# A Four-Helix Minibinder on the Acidic Face of a Carrier Domain

The target is a carrier domain-containing protein from the Microgenomates group. Its partner is a designed minibinder of 94 residues. Every structure and every binding outcome described here was computed by a structure prediction model; none was measured.

Target sequence: MSKFENINKLLLFKQTLAEFLGLDVEDIGNDDGLYEELHMQPSDLSDFLHKLGELGFDTTKTDLTKVESVDDLIETLEIEENE

Starting binder sequence: SIPVEEAKRILERVKEGVIREHPRSRRIVEEAAGLLRRVIERYEELSEEELRRLRQEAREEIRRRYPEGNEEAKSLFKRLKVDLHRGLRRALNQ

Structure prediction before any mutation:
Amino acid sequence: MSKFENINKLLLFKQTLAEFLGLDVEDIGNDDGLYEELHMQPSDLSDFLHKLGELGFDTTKTDLTKVESVDDLIETLEIEENE
Amino acid sequence: SIPVEEAKRILERVKEGVIREHPRSRRIVEEAAGLLRRVIERYEELSEEELRRLRQEAREEIRRRYPEGNEEAKSLFKRLKVDLHRGLRRALNQ
């Protein structure tokens, strides 16, 4: 699998999150807290994960009680970074 | 889609809620909401790309008005955008 396919997946994730929240991608930092900095409610996170599932992300391994930041979510969705 | 007048009412409700939580930041919140209101007034006229450009211009205006120590202004502007969007989504689902 090439780096470009993984980059597309990360970009798709960030674009989807921004659109879901009504933000621009530039408003989202990887270490932002989903609740504190991005102001999500628990139902928002559940709804967002449902949207990601529709786009083909594997959301079955996401433990909502353990996810606090954008990076946490990226890790649990197994979106591979550089490498 | 949501009529512009309903979107403006949602923004006003969101603005008042944020001011209630951050009363010492009333001026920042009112100015940021004013910039968002101008974007809302163009919802029915402009494409998504043009609306994104207007939102970017609003972000830059906030940065110009609060050039130093502007993390609070950026955070409150982001809060308004997220709360407004949530309100719009909920209105569309009813």
């Amino acid at each position: 699998m090439s780096k470009f396919e993984n980059i597309n997946k990360l970009l798709l994730f960030k674009q989807t999150l921004a659109e879901f929240l009504g933000l621009d991608v530039e408003d989202i930092g990887n270490d932002d807290g989903l609740y504190e900095e991005l102001h999500m409610q628990p139902s928002d996170l559940s709804d967002f994960l449902h949207k990601l599932g529709e786009l083909g992300f594997d959301t079955t391994k996401t433990d909502l009680t353990k996810v606090e930041s954008v990076d946490d979510l990226i890790e649990t969705l197994e979106i591979e970074e550089n490498e | 889609s949501i009529p512009v007048e309903e979107a403006k009412r949602i923004l006003e409700r969101v603005k008042e809620g944020v001011i209630r939580e951050h009363p010492r930041s009333r001026r920042i919140v009112e100015e940021a909401a004013g910039l968002l209101r101008r974007v809302i007034e163009r919802y029915e006229e402009l494409s998504e790309e043009e609306l994104r450009r207007l939102r970017q211009e609003a972000r830059e205006e906030i940065r110009r008005r609060y050039p130093e120590g502007n993390e609070e202004a950026k955070s409150l502007f982001k809060r308004l955008k997220v709360d407004l969007h949530r309100g719009l989504r909920r209105a569309l689902n009813q």

## The site and the starting contacts

The target's contact surface combines a small greasy patch (F20, L21, L23) with many acidic residues (among them E19, D24, E26, D27, D32 and D44) and a loop carrying H39 and Q41. The starting binder met it with helices 3 and 4. From helix 3, R55 and R59 formed salt bridges with target D24, and R59 also reached D27. On helix 4, K78 and K81 paired with target acids beside L23, V82 lay against L21, L23 and H39, and H85, R86, R89 and R90 continued the contact towards the chain's end.

The starting design was the first reference. A variant replaced the reference only when predicted to bind more tightly; otherwise its mutations were dropped.

## The middle of helix 4 and its helix 3 neighbors

The first variant was S75M+H85L, both on helix 4. S75 had only grazed target H39, while H85 hydrogen-bonded to the backbone of target E19 and F20 and lay against L21 and G22. The variant was predicted to bind much more weakly, and the model settled on no reliable placement from which to read new contacts. Leucine cannot hydrogen-bond through its side chain, so losing H85's polar contacts probably contributed, though S75M was changed too.

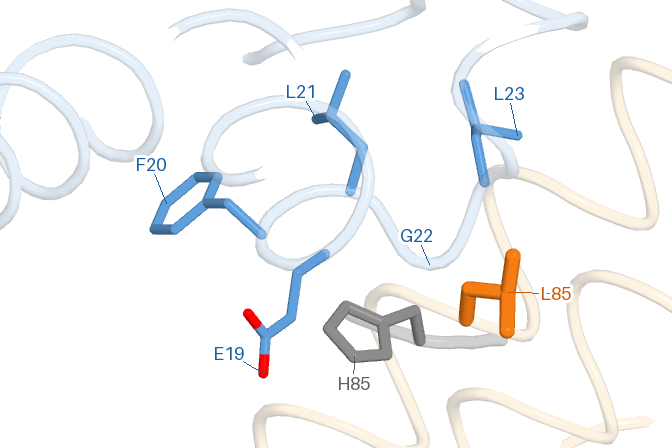
H85L in orange over the old histidine in gray, with target residues E19, F20, L21, G22 and L23 in blue. In every panel, a dashed line is a polar contact in that particular model; the text counts only contacts that most of the models share.

The variant E31R+R59N changed helix 2, where E31 had no steady target contact, and helix 3, where R59 bridged to target D24 and D27. It was predicted to bind about as tightly as the reference, which therefore stayed in place. N59 kept a hydrogen bond to D24, R52 formed a salt bridge with target E19, and R55 added contacts with G22 and L23. These may have offset the lost charge at position 59; R31 still touched nothing steadily.

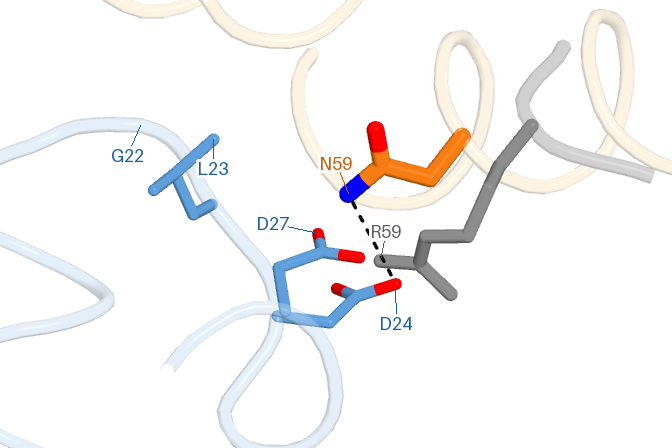
R59N on helix 3, with target residues G22, L23, D24 and D27.

R79F+H85F placed two aromatic rings on helix 4. R79 had packed against target H39, and H85 held the backbone of E19 and F20. Predicted binding fell sharply, with no dependable pose. Phenylalanine, like leucine, cannot replace the histidine's hydrogen bonds, which is a likely part of the problem, but the two mutations cannot be separated.

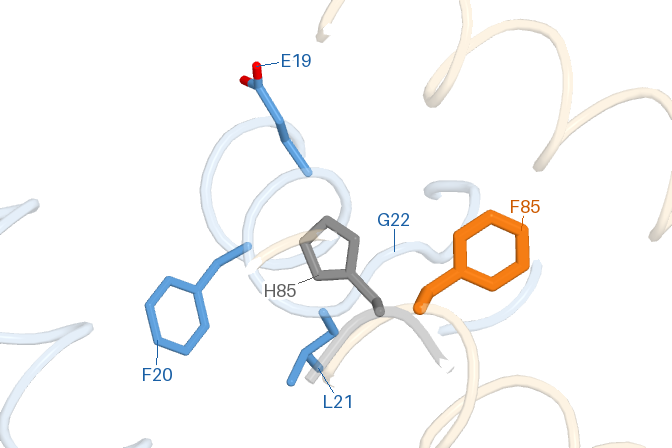
H85F on helix 4, with target residues E19, F20, L21 and G22.

R55N+V82F removed the helix 3 arginine that paired with target D24 and enlarged the helix 4 valine that sat among L21, L23 and H39. This variant, too, was predicted to bind far more weakly, again without a trustworthy placement. The loss of a positive charge facing an acid and the added bulk at a packed position are both plausible causes.

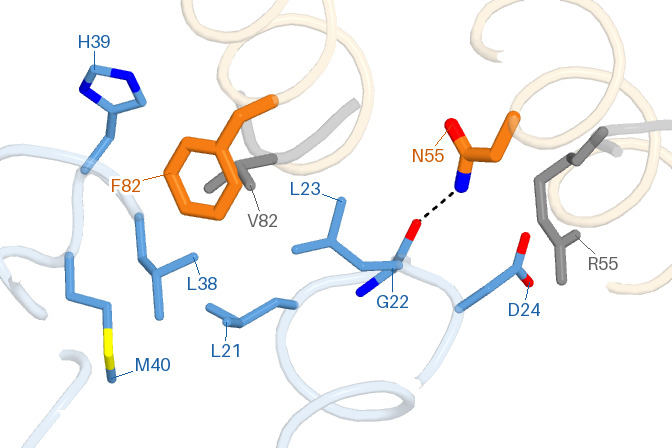
V82F and R55N, with target residues L21, G22, L23, D24, L38, H39 and M40.

R79Q+R86N shortened two helix 4 arginines. R79 packed on target H39; R86 hydrogen-bonded to the H39 backbone, lay against Q41 and bridged to D44. The outcome was much weaker predicted binding, in a shifted pose. Q79 still packed on H39 and gained a hydrogen bond to it, but N86 only brushed F20 and H39. Asparagine is short and uncharged, so it probably could not replace the arginine's link to D44.

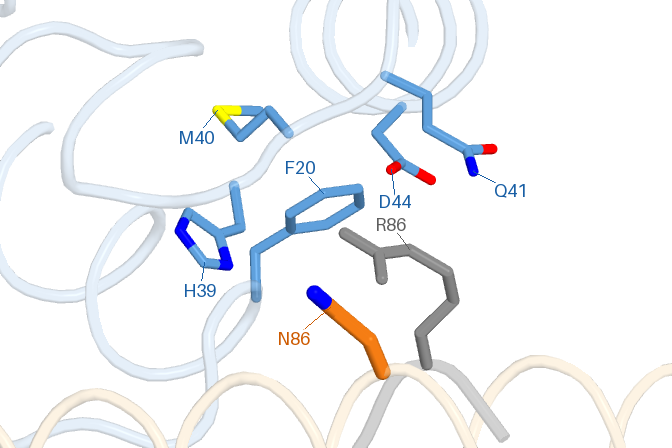
R86N on helix 4, with target residues F20, H39, M40, Q41 and D44.

R79T+K81Y altered the same stretch. R79 again started from its packing on target H39, while K81 lay against L23 and formed a salt bridge with D27. The variant was predicted to bind far more weakly, and its pose was too uncertain to interpret. Tyrosine carries no positive charge to pair with D27, which may account for some of the loss.

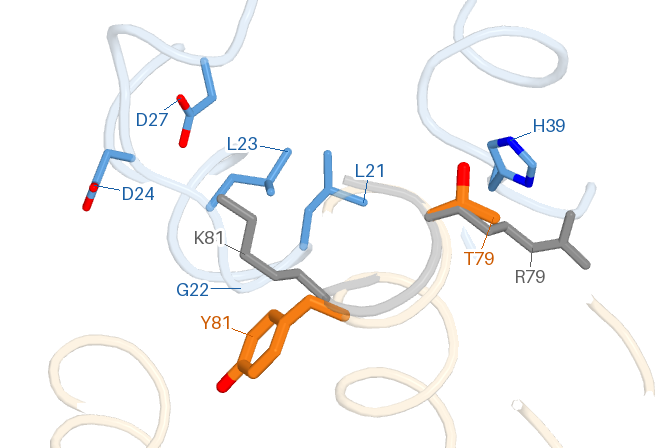
K81Y and R79T, with target residues L21, G22, L23, D24, D27 and H39.

## The lysines, V82 and the arginines of helix 4

K78E+K81M changed both helix 4 lysines. K78 packed on target L23 and D27, hydrogen-bonded to the D27 backbone and bridged to D32; K81 packed on L23 and bridged to D27. Predicted binding dropped steeply, and no reliable pose emerged. A glutamate here would face D27 and D32 with like charge, while methionine offers no charge at all, so electrostatics is the likely reason.

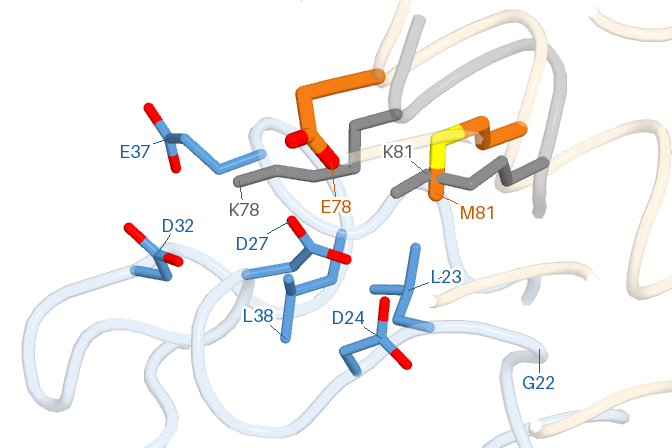
K78E and K81M, with target residues G22, L23, D24, D27, D32, E37 and L38.

V82Y+R90K paired a much larger side chain at the valine that touched target L21, L23 and H39 with a charge-preserving change at R90, which hydrogen-bonded to Q41. The variant was predicted to be a far weaker binder, with no confident placement. Tyrosine, like phenylalanine before it, may simply be too big for this packed spot, although R90K could also have contributed.

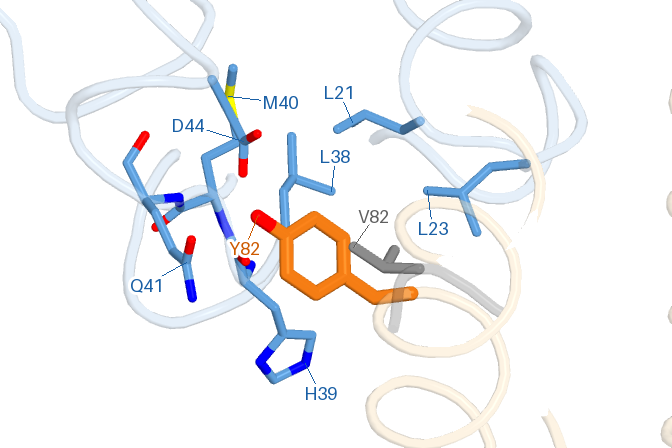
V82Y on helix 4, with target residues L21, L23, L38, H39, M40, Q41 and D44.

K78H+R86L replaced the lysine serving target D27 and D32 and the arginine serving H39, Q41 and D44. Binding was predicted to weaken greatly, and the pose was again unreliable. Histidine is mostly uncharged near neutral pH and leucine always is, so the acids probably lost their partners.

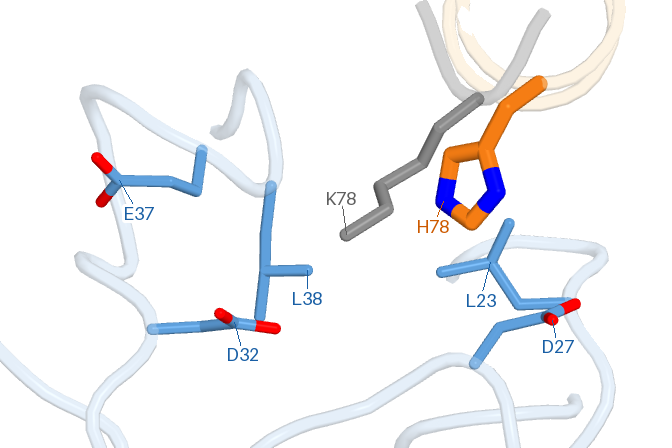
K78H on helix 4, with target residues L23, D27, D32, E37 and L38.

## Helix 1 and the loop after it

G17A+H22K lay away from the interface: neither G17 on helix 1 nor H22 in the loop had a steady target contact. The prediction was essentially level with the reference, which was kept. A17 and K22 also touched nothing steadily, and the only gain was R59 packing on target E26. Positions this remote would be expected to have little direct effect.

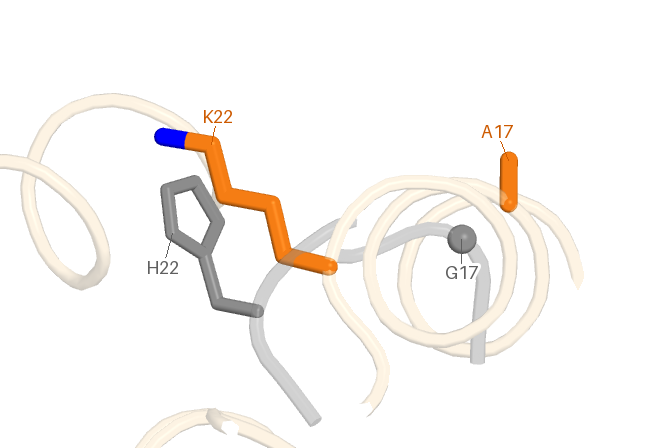
G17A and H22K, with no target residue close enough to be drawn.

## Both ends of helix 4

R86Y+R89H changed two arginines near the end of helix 4. R86 contacted target H39, Q41 and D44, while R89 packed on F20 and bridged to D44 and D47. The variant was predicted to bind much more weakly. Y86 merely skimmed F20, L21 and D44, H89 had no steady contact, and nearby contacts from V82, H85 and R90 were lost. The likely cause is the loss of positive charge opposite D44 and D47.

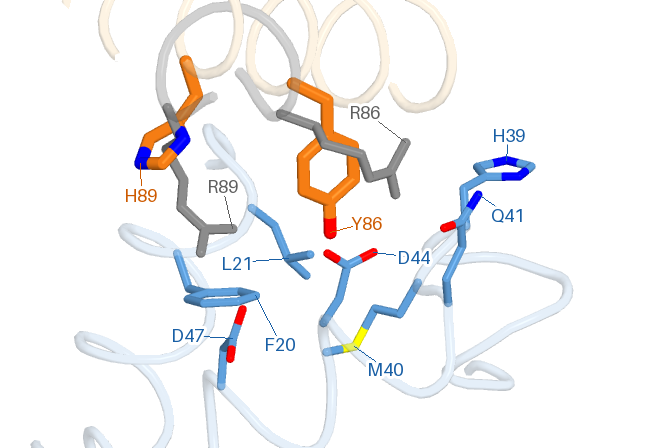
R86Y and R89H, with target residues F20, L21, H39, M40, Q41, D44 and D47.

S75E+R79V acted nearer the start of the helix, where S75 grazed target H39 and R79 packed on it. Predicted binding was plainly weaker, though the drop was smaller than in the variant before. E75 made no steady contact, whereas V79 still packed on H39. Exchanging a positive charge for a negative one across the pair probably suits an acidic target poorly.

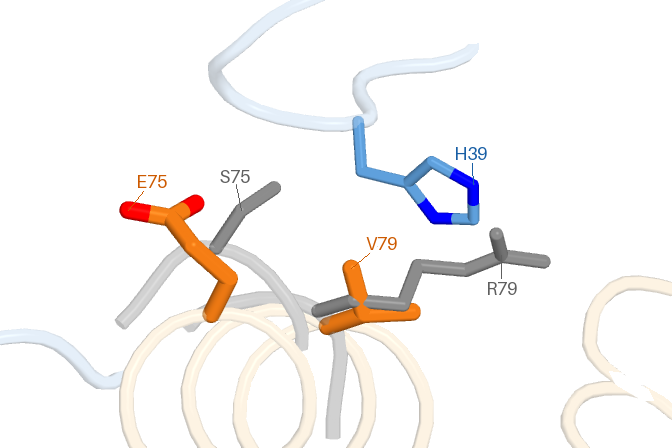
R79V and S75E, with target residue H39.

N70Q+S75N also worked at this end of helix 4. N70 touched nothing steadily, and S75 still only grazed target H39. This variant was predicted to bind more tightly and became the new reference, carrying both mutations. N75 hydrogen-bonded to H39, and its backbone did so as well, while Q70 remained without contact. Asparagine's polar amide probably helped. Elsewhere, R52 bridged to E26, R59 hydrogen-bonded to the E26 backbone, and K81 bridged to D24.

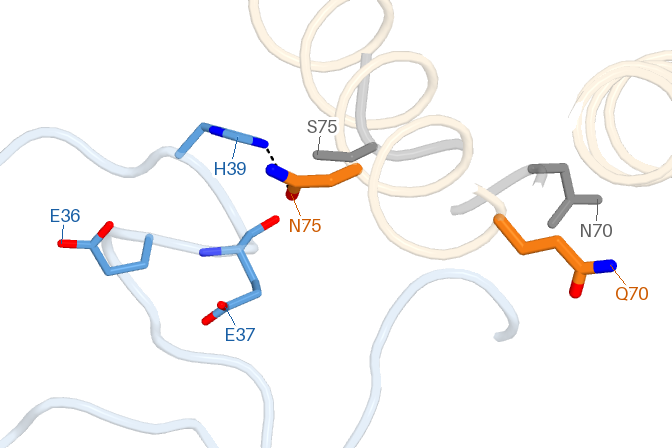
S75N and N70Q, with target residues E36, E37 and H39.

## Helix 3 along the acidic residues

R55W+Q56E was built on that updated reference. R55 paired with target D24, and Q56 just reached E26. The variant was predicted to bind more weakly. W55 had no steady contact, and E56 placed a like charge close to D24. The new links to E26 from R52 and R59, and K81's to D24, also disappeared, although R89 now packed on F20. Losing positive charge while adding negative charge is a reasonable explanation.

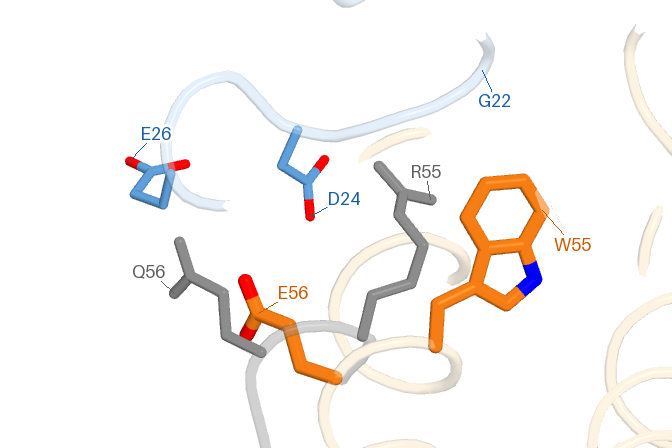
Q56E and R55W, with target residues G22, D24 and E26.

R55F+Q56F put two phenylalanines at the same positions, replacing R55's salt bridge with target D24 and Q56's slight contact with E26. It, too, was predicted to bind more weakly. Neither ring made a steady contact, and the same R52, R59 and K81 links were lost. Phenylalanine has neither charge nor polar groups to offer an acidic surface, which probably matters here.

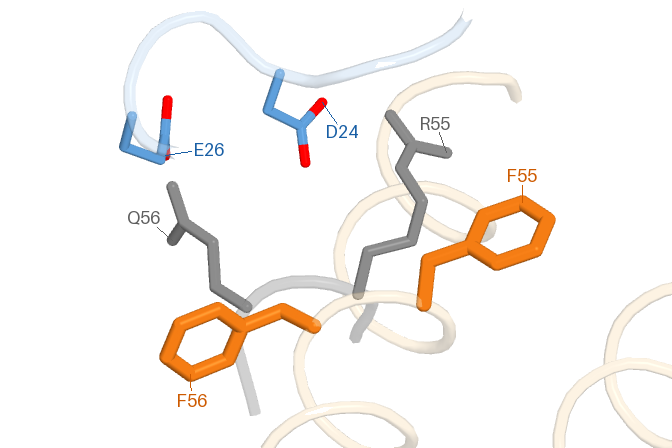
Q56F and R55F, with target residues D24 and E26.

R52Y+Y66F exchanged the helix 3 arginine bridging to target E26 for tyrosine, and removed a hydroxyl from Y66, a loop residue without steady target contact. Binding was predicted to be tighter, so both mutations joined N70Q and S75N in the reference. Y52 packed on D24 and E26 and hydrogen-bonded to E26; F66 still touched nothing steadily. Tyrosine can combine packing with a polar contact, a possible reason for the gain, but the salt bridges lost from R52 and K81 leave it only partly explained.

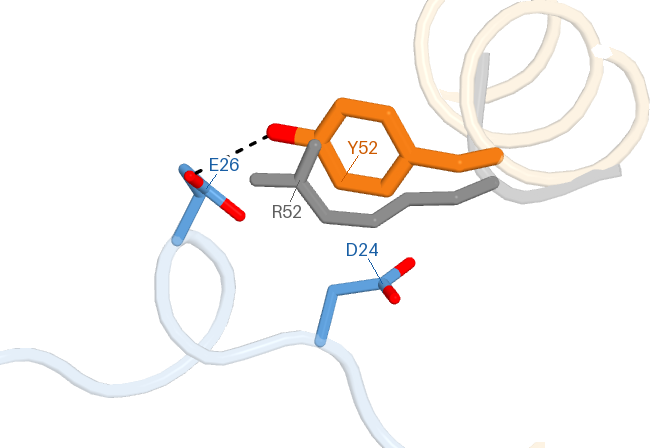
R52Y on helix 3, with target residues D24 and E26.

## Helix 4 around H39

R79Y+R86Y placed two tyrosines on helix 4. R79 packed on target H39, and R86 contacted H39, Q41 and D44. The variant was predicted to bind far more weakly, leaving the reference intact. Y79 packed on E37 and H39, but Y86 made only glancing contacts, and N75 lost its hydrogen bonds to H39. Tyrosine lacks the charge that R86 offered D44, a likely contributor.

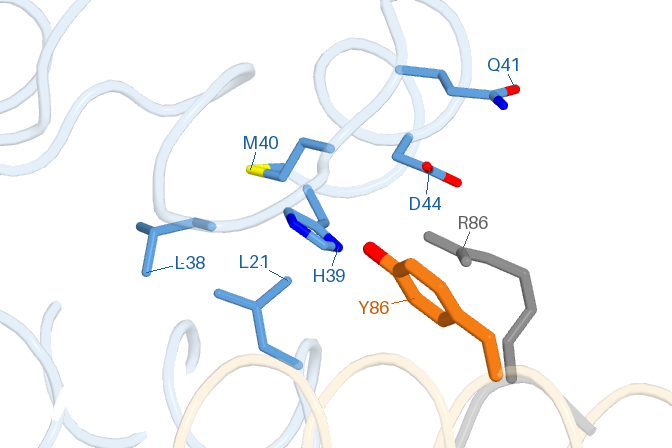
R86Y on helix 4, with target residues L21, L38, H39, M40, Q41 and D44.

## The final design and what this target wants

The best design carried R52Y, Y66F, N70Q and S75N, and was predicted to bind much more tightly than the starting binder.

Final binder sequence: SIPVEEAKRILERVKEGVIREHPRSRRIVEEAAGLLRRVIERYEELSEEELYRLRQEAREEIRRRFPEGQEEAKNLFKRLKVDLHRGLRRALNQ

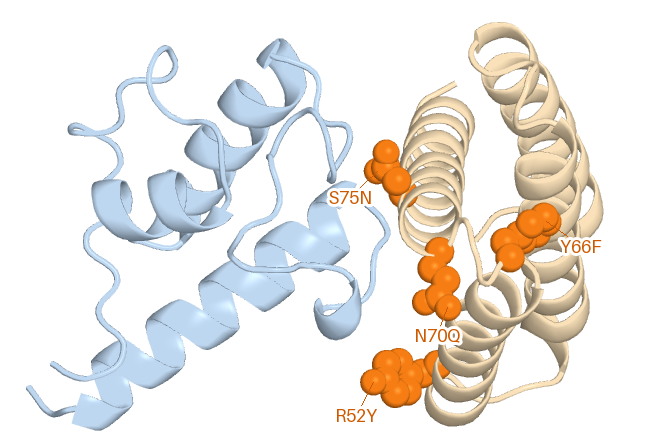
The whole final complex, with the target in pale blue, the binder in pale orange and the side chains that differ from the start as orange spheres.

The predictions favor a binder that answers the target's acids with well-placed positive charge. On helix 4, K78 and K81 serve D27, D32 and L23, and R86 links H39, Q41 and D44. Every replacement tried at these three positions coincided with much weaker predicted binding, but always alongside another mutation, so their separate contributions remain uncertain. On helix 3, R55 is best left as arginine: asparagine, tryptophan and phenylalanine all appeared in weaker variants. R59 may be more tolerant, since asparagine there came with no clear change.

Between the charges, the surface seems to want a compact greasy residue at V82, where larger aromatic rings fared badly, and a side chain that can hydrogen-bond at H85, where leucine and phenylalanine did. Asparagine at position 75 suits H39 better than serine in these models, and tyrosine at position 52 suits D24 and E26, though each arrived with a second mutation that made no steady target contact. R79 is harder to judge: several substitutes still packed on H39, yet none came in a variant that improved the prediction.

What to avoid, then, is negative charge facing the acids, uncharged replacements for the key lysines and arginines, and bulk at V82. Aromatic residues are not ruled out, but their value depends on position: tyrosine made useful contacts at 52, while rings at 55 found no steady partner.